Side-chain substitutions in a minibinder against human C8orf82

The target is the human UPF0598 protein C8orf82, with the sequence: MWPPCGTLRTLALARSRGARACSGDGGVSYTQGQSPEPRTREYFYYVDHQGQLFLDDSKMKNFITCFKDPQFLVTFFSRLRPNRSGRYEAAFPFLSPCGRERNFLRCEDRPVVFTHLLTADHGPPRLSYCGGGEALAVPFEPARLLPLAANGRLYHPAPERAGGVGLVRSALAFELSACFEYGPGAPALPSHVRWQGRRLALTMDLAPLLLAARSP

The starting minibinder has the sequence: GLEALLAEVEATIAEVEAIMAEDWVSEANLRMAERLRKKLKRLRRRLKRIIADGSPEEEAVVSEIYKTLFQWRIFLQGLLEDRRRRQ

Here is the predicted structure of the unmutated complex.
Amino acid sequence: MWPPCGTLRTLALARSRGARACSGDGGVSYTQGQSPEPRTREYFYYVDHQGQLFLDDSKMKNFITCFKDPQFLVTFFSRLRPNRSGRYEAAFPFLSPCGRERNFLRCEDRPVVFTHLLTADHGPPRLSYCGGGEALAVPFEPARLLPLAANGRLYHPAPERAGGVGLVRSALAFELSACFEYGPGAPALPSHVRWQGRRLALTMDLAPLLLAARSP
Amino acid sequence: GLEALLAEVEATIAEVEAIMAEDWVSEANLRMAERLRKKLKRLRRRLKRIIADGSPEEEAVVSEIYKTLFQWRIFLQGLLEDRRRRQ
Repeated sequence: MWPPCGTLRTLALARSRGARACSGDGGVSYTQGQSPEPRTREYFYYVDHQGQLFLDDSKMKNFITCFKDPQFLVTFFSRLRPNRSGRYEAAFPFLSPCGRERNFLRCEDRPVVFTHLLTADHGPPRLSYCGGGEALAVPFEPARLLPLAANGRLYHPAPERAGGVGLVRSALAFELSACFEYGPGAPALPSHVRWQGRRLALTMDLAPLLLAARSP
Repeated sequence: GLEALLAEVEATIAEVEAIMAEDWVSEANLRMAERLRKKLKRLRRRLKRIIADGSPEEEAVVSEIYKTLFQWRIFLQGLLEDRRRRQ
């Protein structure tokens, strides 16, 4: 049922005019649509702190230039996995394959960015990510929320194939932070979260995984 | 201590006011910053009373202060990252 990735990307490339070598973010050289072997094409993407997906070489990264088509976003992120291709692994840690295409991804923070809390009549709440609605969602686990006060960011479990830890975008993090409670004494970190009438101790079990992922 | 927390609240109010003075901040973001400033000023008054006279509500007020400081950091981080990308 998914549209071919090439069709949607072709329209985006026509808008971006991205035929040049890459920008100067670390000296990595590439060309959008390059073909290192026959019938294979490589494309390079960036996801920001709001969960918006861009061609990596887009000079303006804002609402106008991000990918918005839900079916494209679901296809891209549902196939996302660690980059084990032997190509560009340091600069682009993730890969979303589509047939013979290698779609490389780098991120401002995490490749999964939770954007909405979804409620259902008979199930636990879910967090959706990267514009994918119900098709890109995980169960909401309030006790596993991990605040990092120093950077003003909030994290939540994400699919292991996409790095295991996702960023909660700032607007949603602001709303969820209202549910935190701080214990007596130091440090200034929340100890509990109140959710649906319950007071849950924060586990902090994502902290080691997140710190390992953020190492230089 | 409570005195160190008061100093952090004071510094944060000054930071909020500095951001509100910037000419690139949208109307919607100015309204959010103003709401946070008002909340911080109310919490500052309560904290000053606690430091002076004590209160059975100390734990609740301190918890609300830390929560509000974190909310400001979340808001500010998002605001600055959005500005950086547009440049």

All structures and effects on binding described here are computed, not measured, and may be mistaken.

The first variant puts glycine in place of Ser63, a residue in the binder's third helix that rests against target Tyr182 and hydrogen bonds to its backbone. The substitution is predicted to boost binding, and the variant becomes the incumbent, the design to beat and to build on. Gly63 only grazes Tyr182, while binder Glu59 now meets target Pro184. Removing the side chain may let this target loop settle closer to the helix.

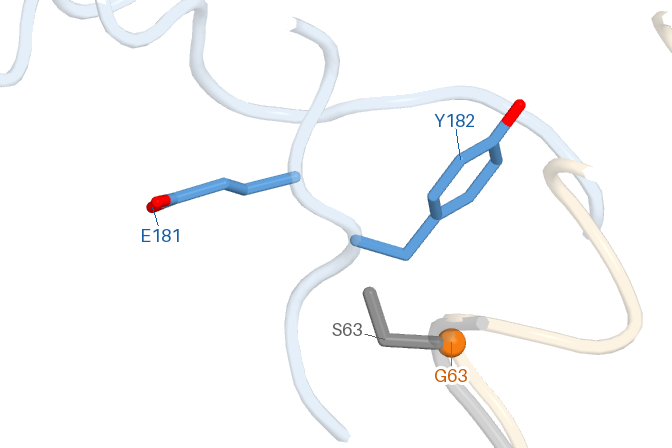
Glycine in place of Ser63 near target Glu181 and Tyr182, with the old side chain gray, the new residue orange and target residues blue. Here and below, any dashes link polar atoms that lie close in one sampled model; the text follows the consensus of the predictions, so the two can differ.

Next, tryptophan takes the place of Lys67, which lies against target Ala178 and Tyr182 and hydrogen bonds to the backbone of Ala178 and Phe180. This variant scores far below the incumbent. The model cannot place it with confidence, so its contacts are unknown. Plausibly, a bulky ring cannot fit where the slender lysine reaches backbone carbonyls.

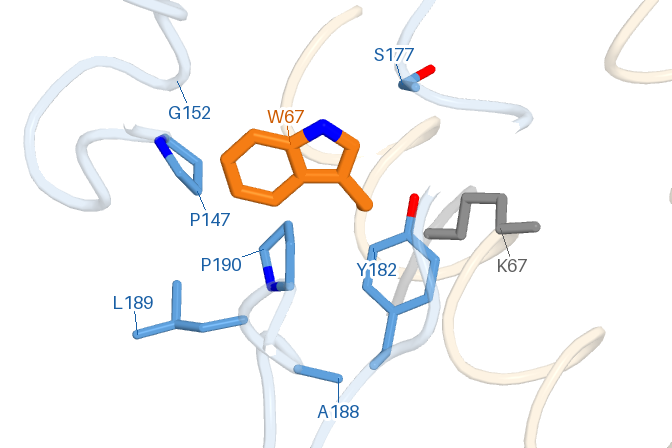
Tryptophan in place of Lys67, with target residues including Ser177, Tyr182 and Ala188.

Leucine in place of Ile74 alters a side chain seated against target Gly152, Ser170, Ala173 and Phe174. It is predicted to diminish binding sharply. Leucine keeps the other partners but leaves Gly152, and binder Met32 and Leu36 come away from target Phe174. Since the isomers are similarly hydrophobic, the likely cause is shape: branching farther from the backbone may unseat the binder.

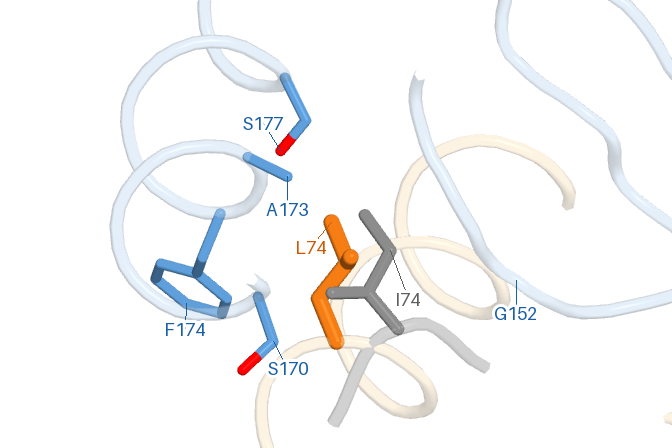
Leucine in place of Ile74, among target Gly152, Ser170, Ala173 and Phe174.

Methionine is then tried in place of Phe70, whose ring contacts target Pro147, Ala149, Gly152, Ser177 and Phe180. By the model, the variant is far less likely to bind. Methionine reaches target Pro190 but gives up Ala149 and Gly152, suggesting that a flexible chain fills this pocket less well than a broad, flat ring.

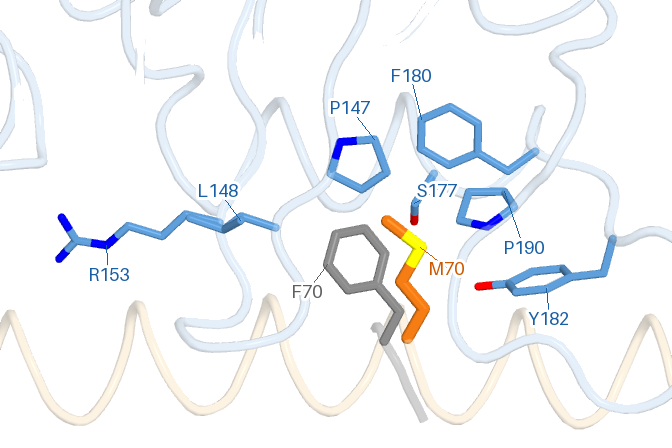
Methionine in place of Phe70, with target Pro147, Ser177, Phe180 and Pro190.

Binder Asp82 hydrogen bonds to target His49 and Gln50. With serine in its place, the design underperforms in silico and is set aside. Serine makes only glancing contact with these residues, probably because it is poorly placed to maintain the hydrogen bonds.

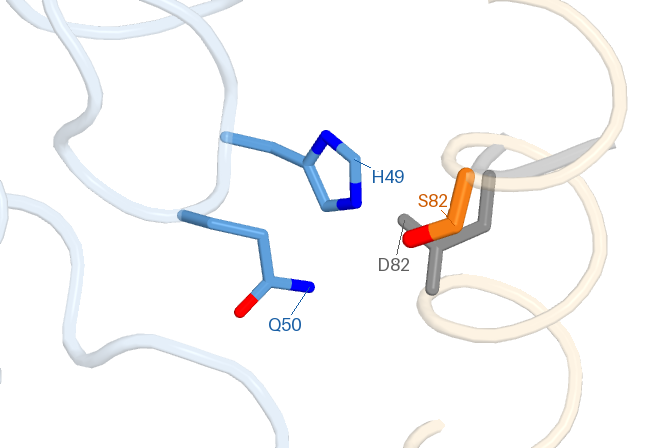
Serine in place of Asp82, beside target His49 and Gln50.

The next variant combines proline in place of Glu59 with arginine in place of Glu81. Glu59 touches target Pro184, while Glu81 lies against target His49 and the similarly charged Glu108. The pair is predicted to be helpful and is carried forward. Pro59 has no lasting contact with the target, whereas Arg81 forms a salt bridge with Glu108, although it also sits near the positive target Arg153. Relief of the repulsion with Glu108 is a reasonable explanation, but neither substitution is tested alone.

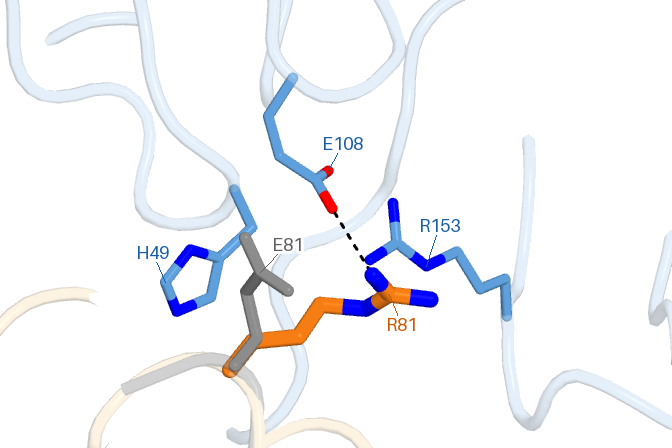
Arginine in place of Glu81, with target His49, Glu108 and Arg153.

Tyrosine in place of Phe70 adds a hydroxyl to the ring held between target Pro147, Phe180 and their neighbors. The substitution is predicted to be harmless, but brings no clear gain and is not kept. Tyrosine preserves the ring's contacts and hydrogen bonds to the backbone of target Arg153. That bond may merely repay the cost of taking the hydroxyl out of water.

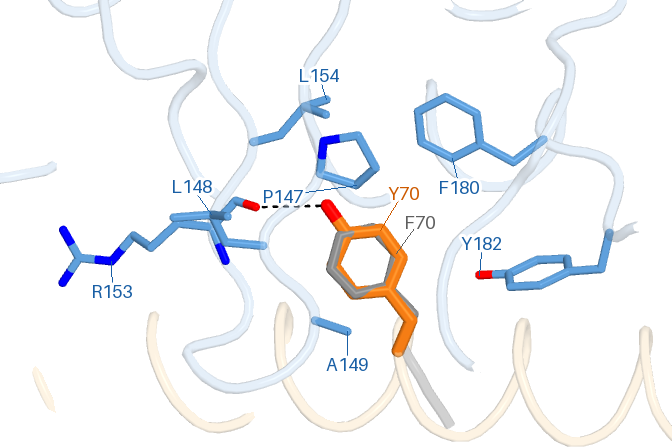
Tyrosine in place of Phe70, with target Pro147, Ala149, Arg153 and Phe180.

Binder Arg73 leans on target Gly152. A variant with isoleucine in its place scores below the incumbent. Ile73 touches both Gly152 and Asn151, while binder Tyr66 loses target Pro187 and binder Arg84 gains a salt bridge to target Glu108. These mixed changes do not readily explain the decline.

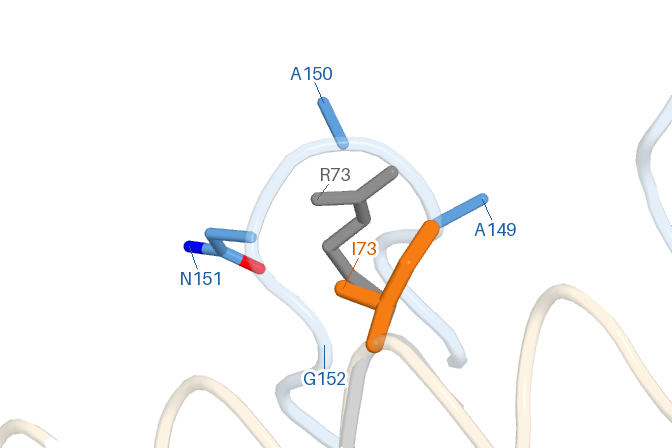
Isoleucine in place of Arg73, alongside target Ala149 through Gly152.

Three substitutions now come together: valine in place of Ile19, asparagine in place of Gln77 and glutamine in place of Arg85. Ile19 has no regular target partner, Gln77 brushes target Asn151, and Arg85 rests on target His49 and Lys61. Predicted binding is about unchanged, and the incumbent stands. The binder shifts on the target, with Asn77 hydrogen bonding to the backbone of Asn151 and Gly152, and Gln85 to Asp48 and Gln52. Binder Asp82 loses its bond to His49, so gains and losses may cancel.

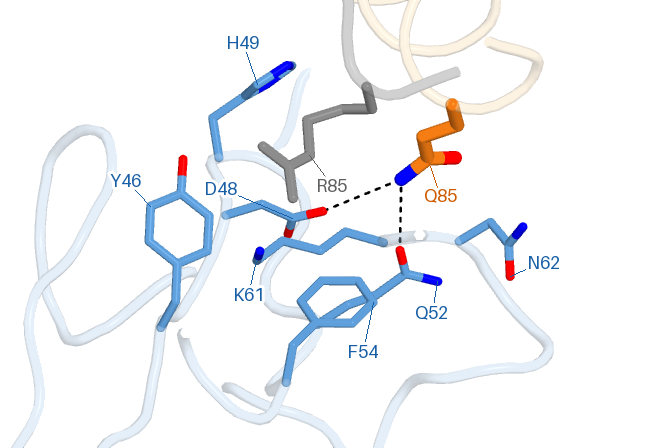
Glutamine in place of Arg85, with target Asp48, His49, Gln52, Lys61 and Asn62.

Another variant has glutamate back in place of Pro59, serine in place of Arg81 and glutamine in place of Arg85. Pro59 has no steady partner, Arg81 pairs with target Glu108 while pressing on His49 and Arg153, and Arg85 touches target His49 and Lys61. The combination slightly outperforms the incumbent in silico and replaces it. Glu59 regains target Pro184, Ser81 hydrogen bonds to Arg153, and Gln85 lies against target Asp48. A neutral residue at 81 may suit a site flanked by opposite charges, though the small gain belongs to the whole set.

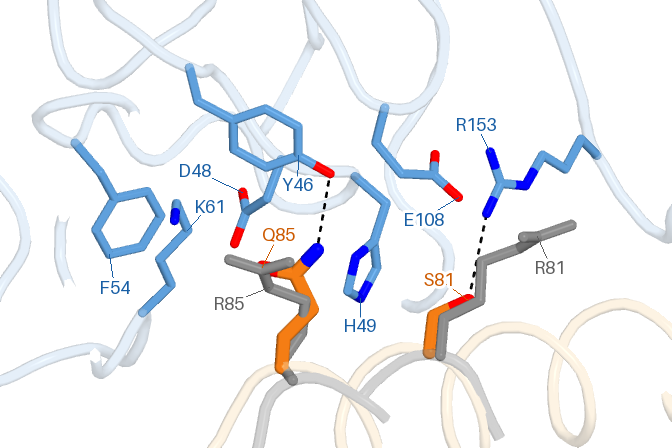
Glutamine in place of Arg85 and serine in place of Arg81, with target Asp48, His49, Glu108 and Arg153.

Asparagine in place of Gln77, arginine in place of Ser81 and threonine in place of Asp82 follow as a group. On the target, Gln77 touches Gly152, Ser81 engages His49 and Arg153, and Asp82 bonds to His49 and Gln50. The variant scores about level with the incumbent and is not adopted. Asn77 hydrogen bonds to target Arg153 and the Asn151 backbone, and Arg81 again combines attraction to Glu108 with repulsion from Arg153. Thr82 keeps the bonds that serine lost at this position, hinting that they matter more than a negative charge.

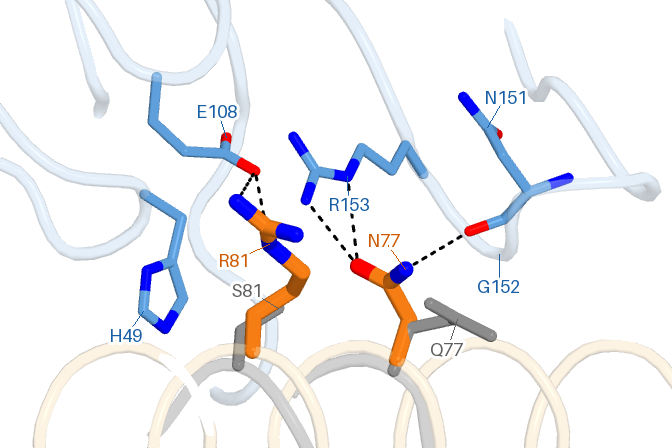
Arginine in place of Ser81 and asparagine in place of Gln77, with target His49, Glu108, Asn151 and Arg153.

Serine in place of Ile74 brings a small polar group to the patch formed by target Gly152, Ser170, Ala173 and Phe174. By the model, this variant is about as likely to bind as the incumbent, which stays. Ser74 still touches Ala173 and Phe174 and hydrogen bonds to the Gly152 backbone, perhaps making up for lost hydrophobic contact. Set beside leucine, it suggests that fit near Gly152 counts for more than hydrophobicity alone.

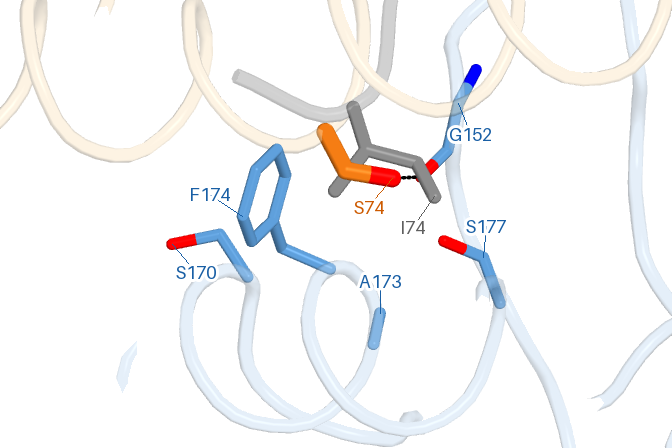
Serine in place of Ile74, among target Gly152, Ser170, Ala173 and Phe174.

Binder Gly63 scarcely meets target Tyr182. Isoleucine in its place is predicted to be harmful. Ile63 does settle against Tyr182, but binder Tyr66 loses that same partner and binder Lys67 loses its bond to the target Ala178 backbone. As with the original serine, a side chain here seems to obstruct better contacts by its neighbors.

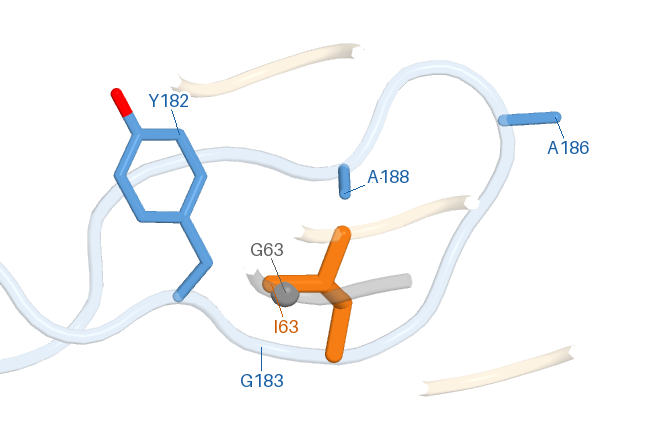
Isoleucine in place of Gly63, near target Tyr182, Gly183, Ala186 and Ala188.

Methionine in place of Phe70 is next paired with histidine in place of Ser81. Phe70 occupies the pocket around target Pro147 and Phe180, and Ser81 contacts target His49 and Arg153. The variant underperforms by a wide margin in silico. Met70 retains only Pro147 and Phe180; His81 bonds to target Asp48 and lies against His49 and Gln50, which lose their bonds to binder Asp82. Methionine was very costly alone and could account for the result, leaving the effect of histidine uncertain.

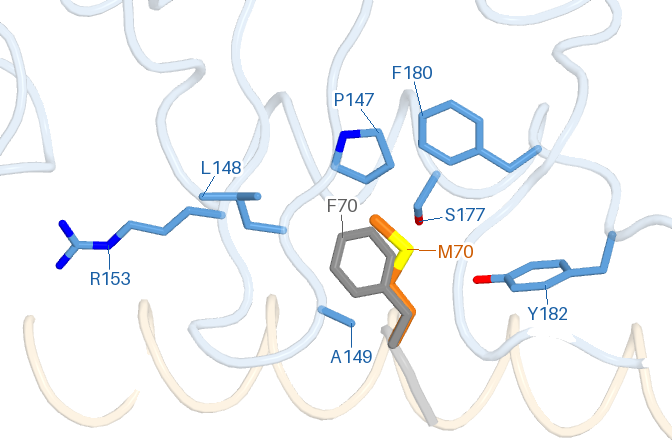
Methionine in place of Phe70, with target Pro147, Ala149, Ser177 and Phe180.

Serine in place of Arg86 changes a loop residue at the binder's tail that has no persistent contact with the target. It is predicted to be harmless, and the incumbent is retained. Ser86 only skims target Met60, so the position probably contributes little to recognition.

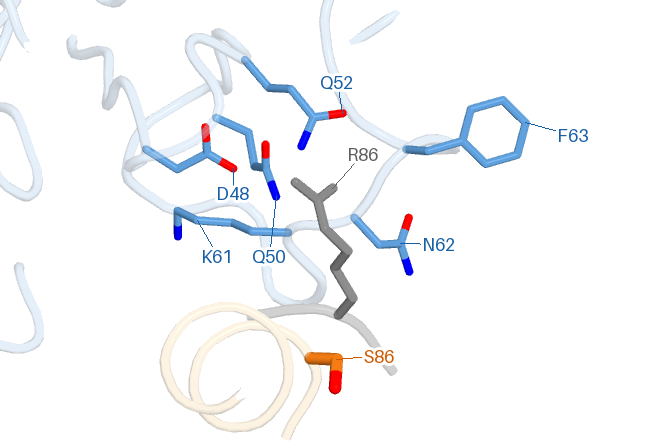
Serine in place of Arg86, with target Asp48, Gln50, Gln52 and Lys61 through Phe63.

Tryptophan in place of Tyr66 is combined with isoleucine in place of Arg73. Tyr66 lies on target Tyr182, Pro187 and Ala188, while Arg73 lightly touches target Ala149, Asn151 and Gly152. The pair scores on a par with the incumbent and is not carried forward. Trp66 keeps the tyrosine's partners, adds target Trp2 and Ala186, and bonds to the Pro187 backbone; Ile73 meets target Trp2, Leu8 and Gly152. Binder Phe70 and Ile74, however, both leave Gly152. Because Ile73 alone was unfavorable in an earlier incumbent, the larger ring may be compensating for it.

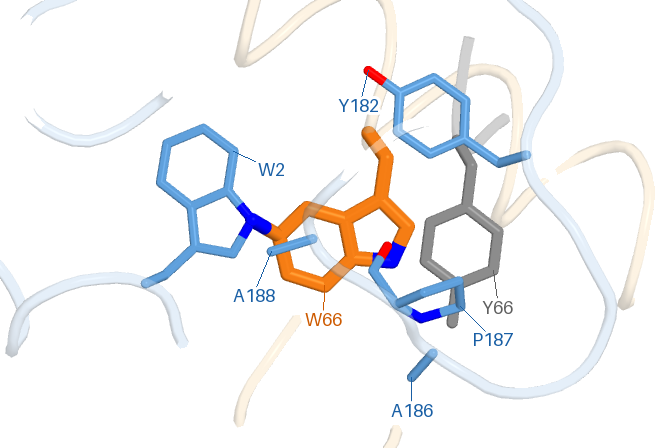
Tryptophan in place of Tyr66, with target Trp2, Tyr182 and Ala186 through Ala188.

Histidine in place of Glu59 alters the residue that rests on target Pro184. Predicted binding hardly moves, and glutamate stays. His59 keeps the contact and adds a hydrogen bond to the Pro184 backbone, while binder Ser81 loses target His49 and Arg153. The changes may offset one another, or this edge of the interface may simply be permissive.

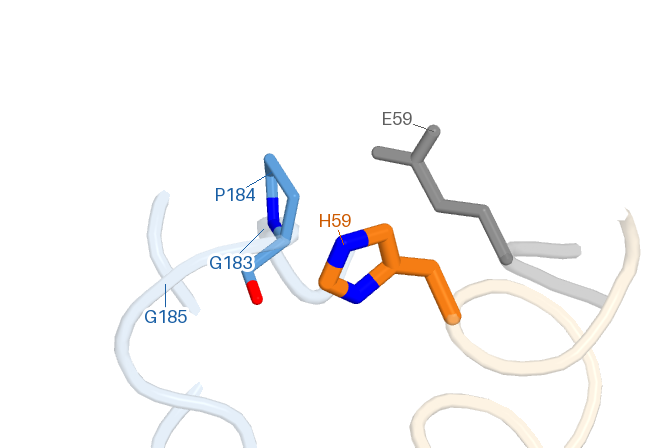
Histidine in place of Glu59, beside target Gly183, Pro184 and Gly185.

The best design overall is the tenth variant, which differs from the start by glycine in place of Ser63, serine in place of Glu81 and glutamine in place of Arg85. It scores far above the starting design, and its interface is modelled with confidence. Its sequence is: GLEALLAEVEATIAEVEAIMAEDWVSEANLRMAERLRKKLKRLRRRLKRIIADGSPEEEAVVGEIYKTLFQWRIFLQGLLSDRRQRQ

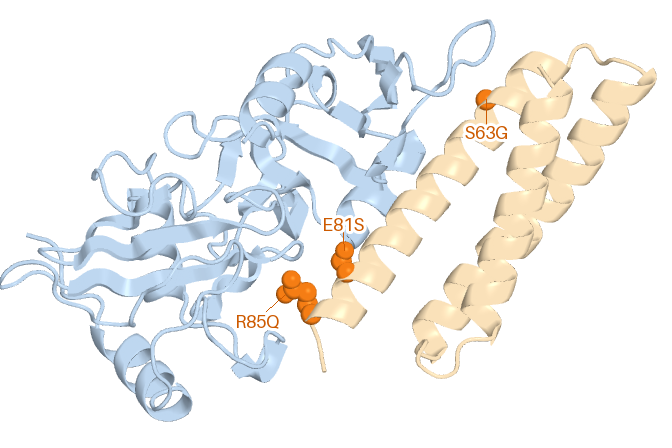
The whole final complex, with the target pale blue, the binder pale orange and the side chains that differ from the start as orange spheres.

The predictions favor a binder whose third helix carries the interface. At its center they call for an aromatic ring, phenylalanine or tyrosine, at binder position 70, and lysine at 67 to reach the backbone of target Ala178 and Phe180. Position 74 accepts isoleucine or serine beside target Gly152, while binder Met32, Leu36, Gln71 and Phe75, none of them varied, gather around target Phe174. Along the target's Tyr182 loop, the model prefers glycine at binder position 63, with an aromatic residue at 66 lying against the loop.

At the polar end of the helix, the favored designs keep hydrogen bonds from position 82 to target His49 and Gln50 and have serine or arginine at 81, facing target Glu108 and Arg153, although the evidence for 81, as for glutamine at 85, comes only from combined substitutions. The predictions argue most strongly against tryptophan at 67, methionine at 70 and leucine at 74, and also against serine or isoleucine at 63, serine at 82 and isoleucine on its own at 73.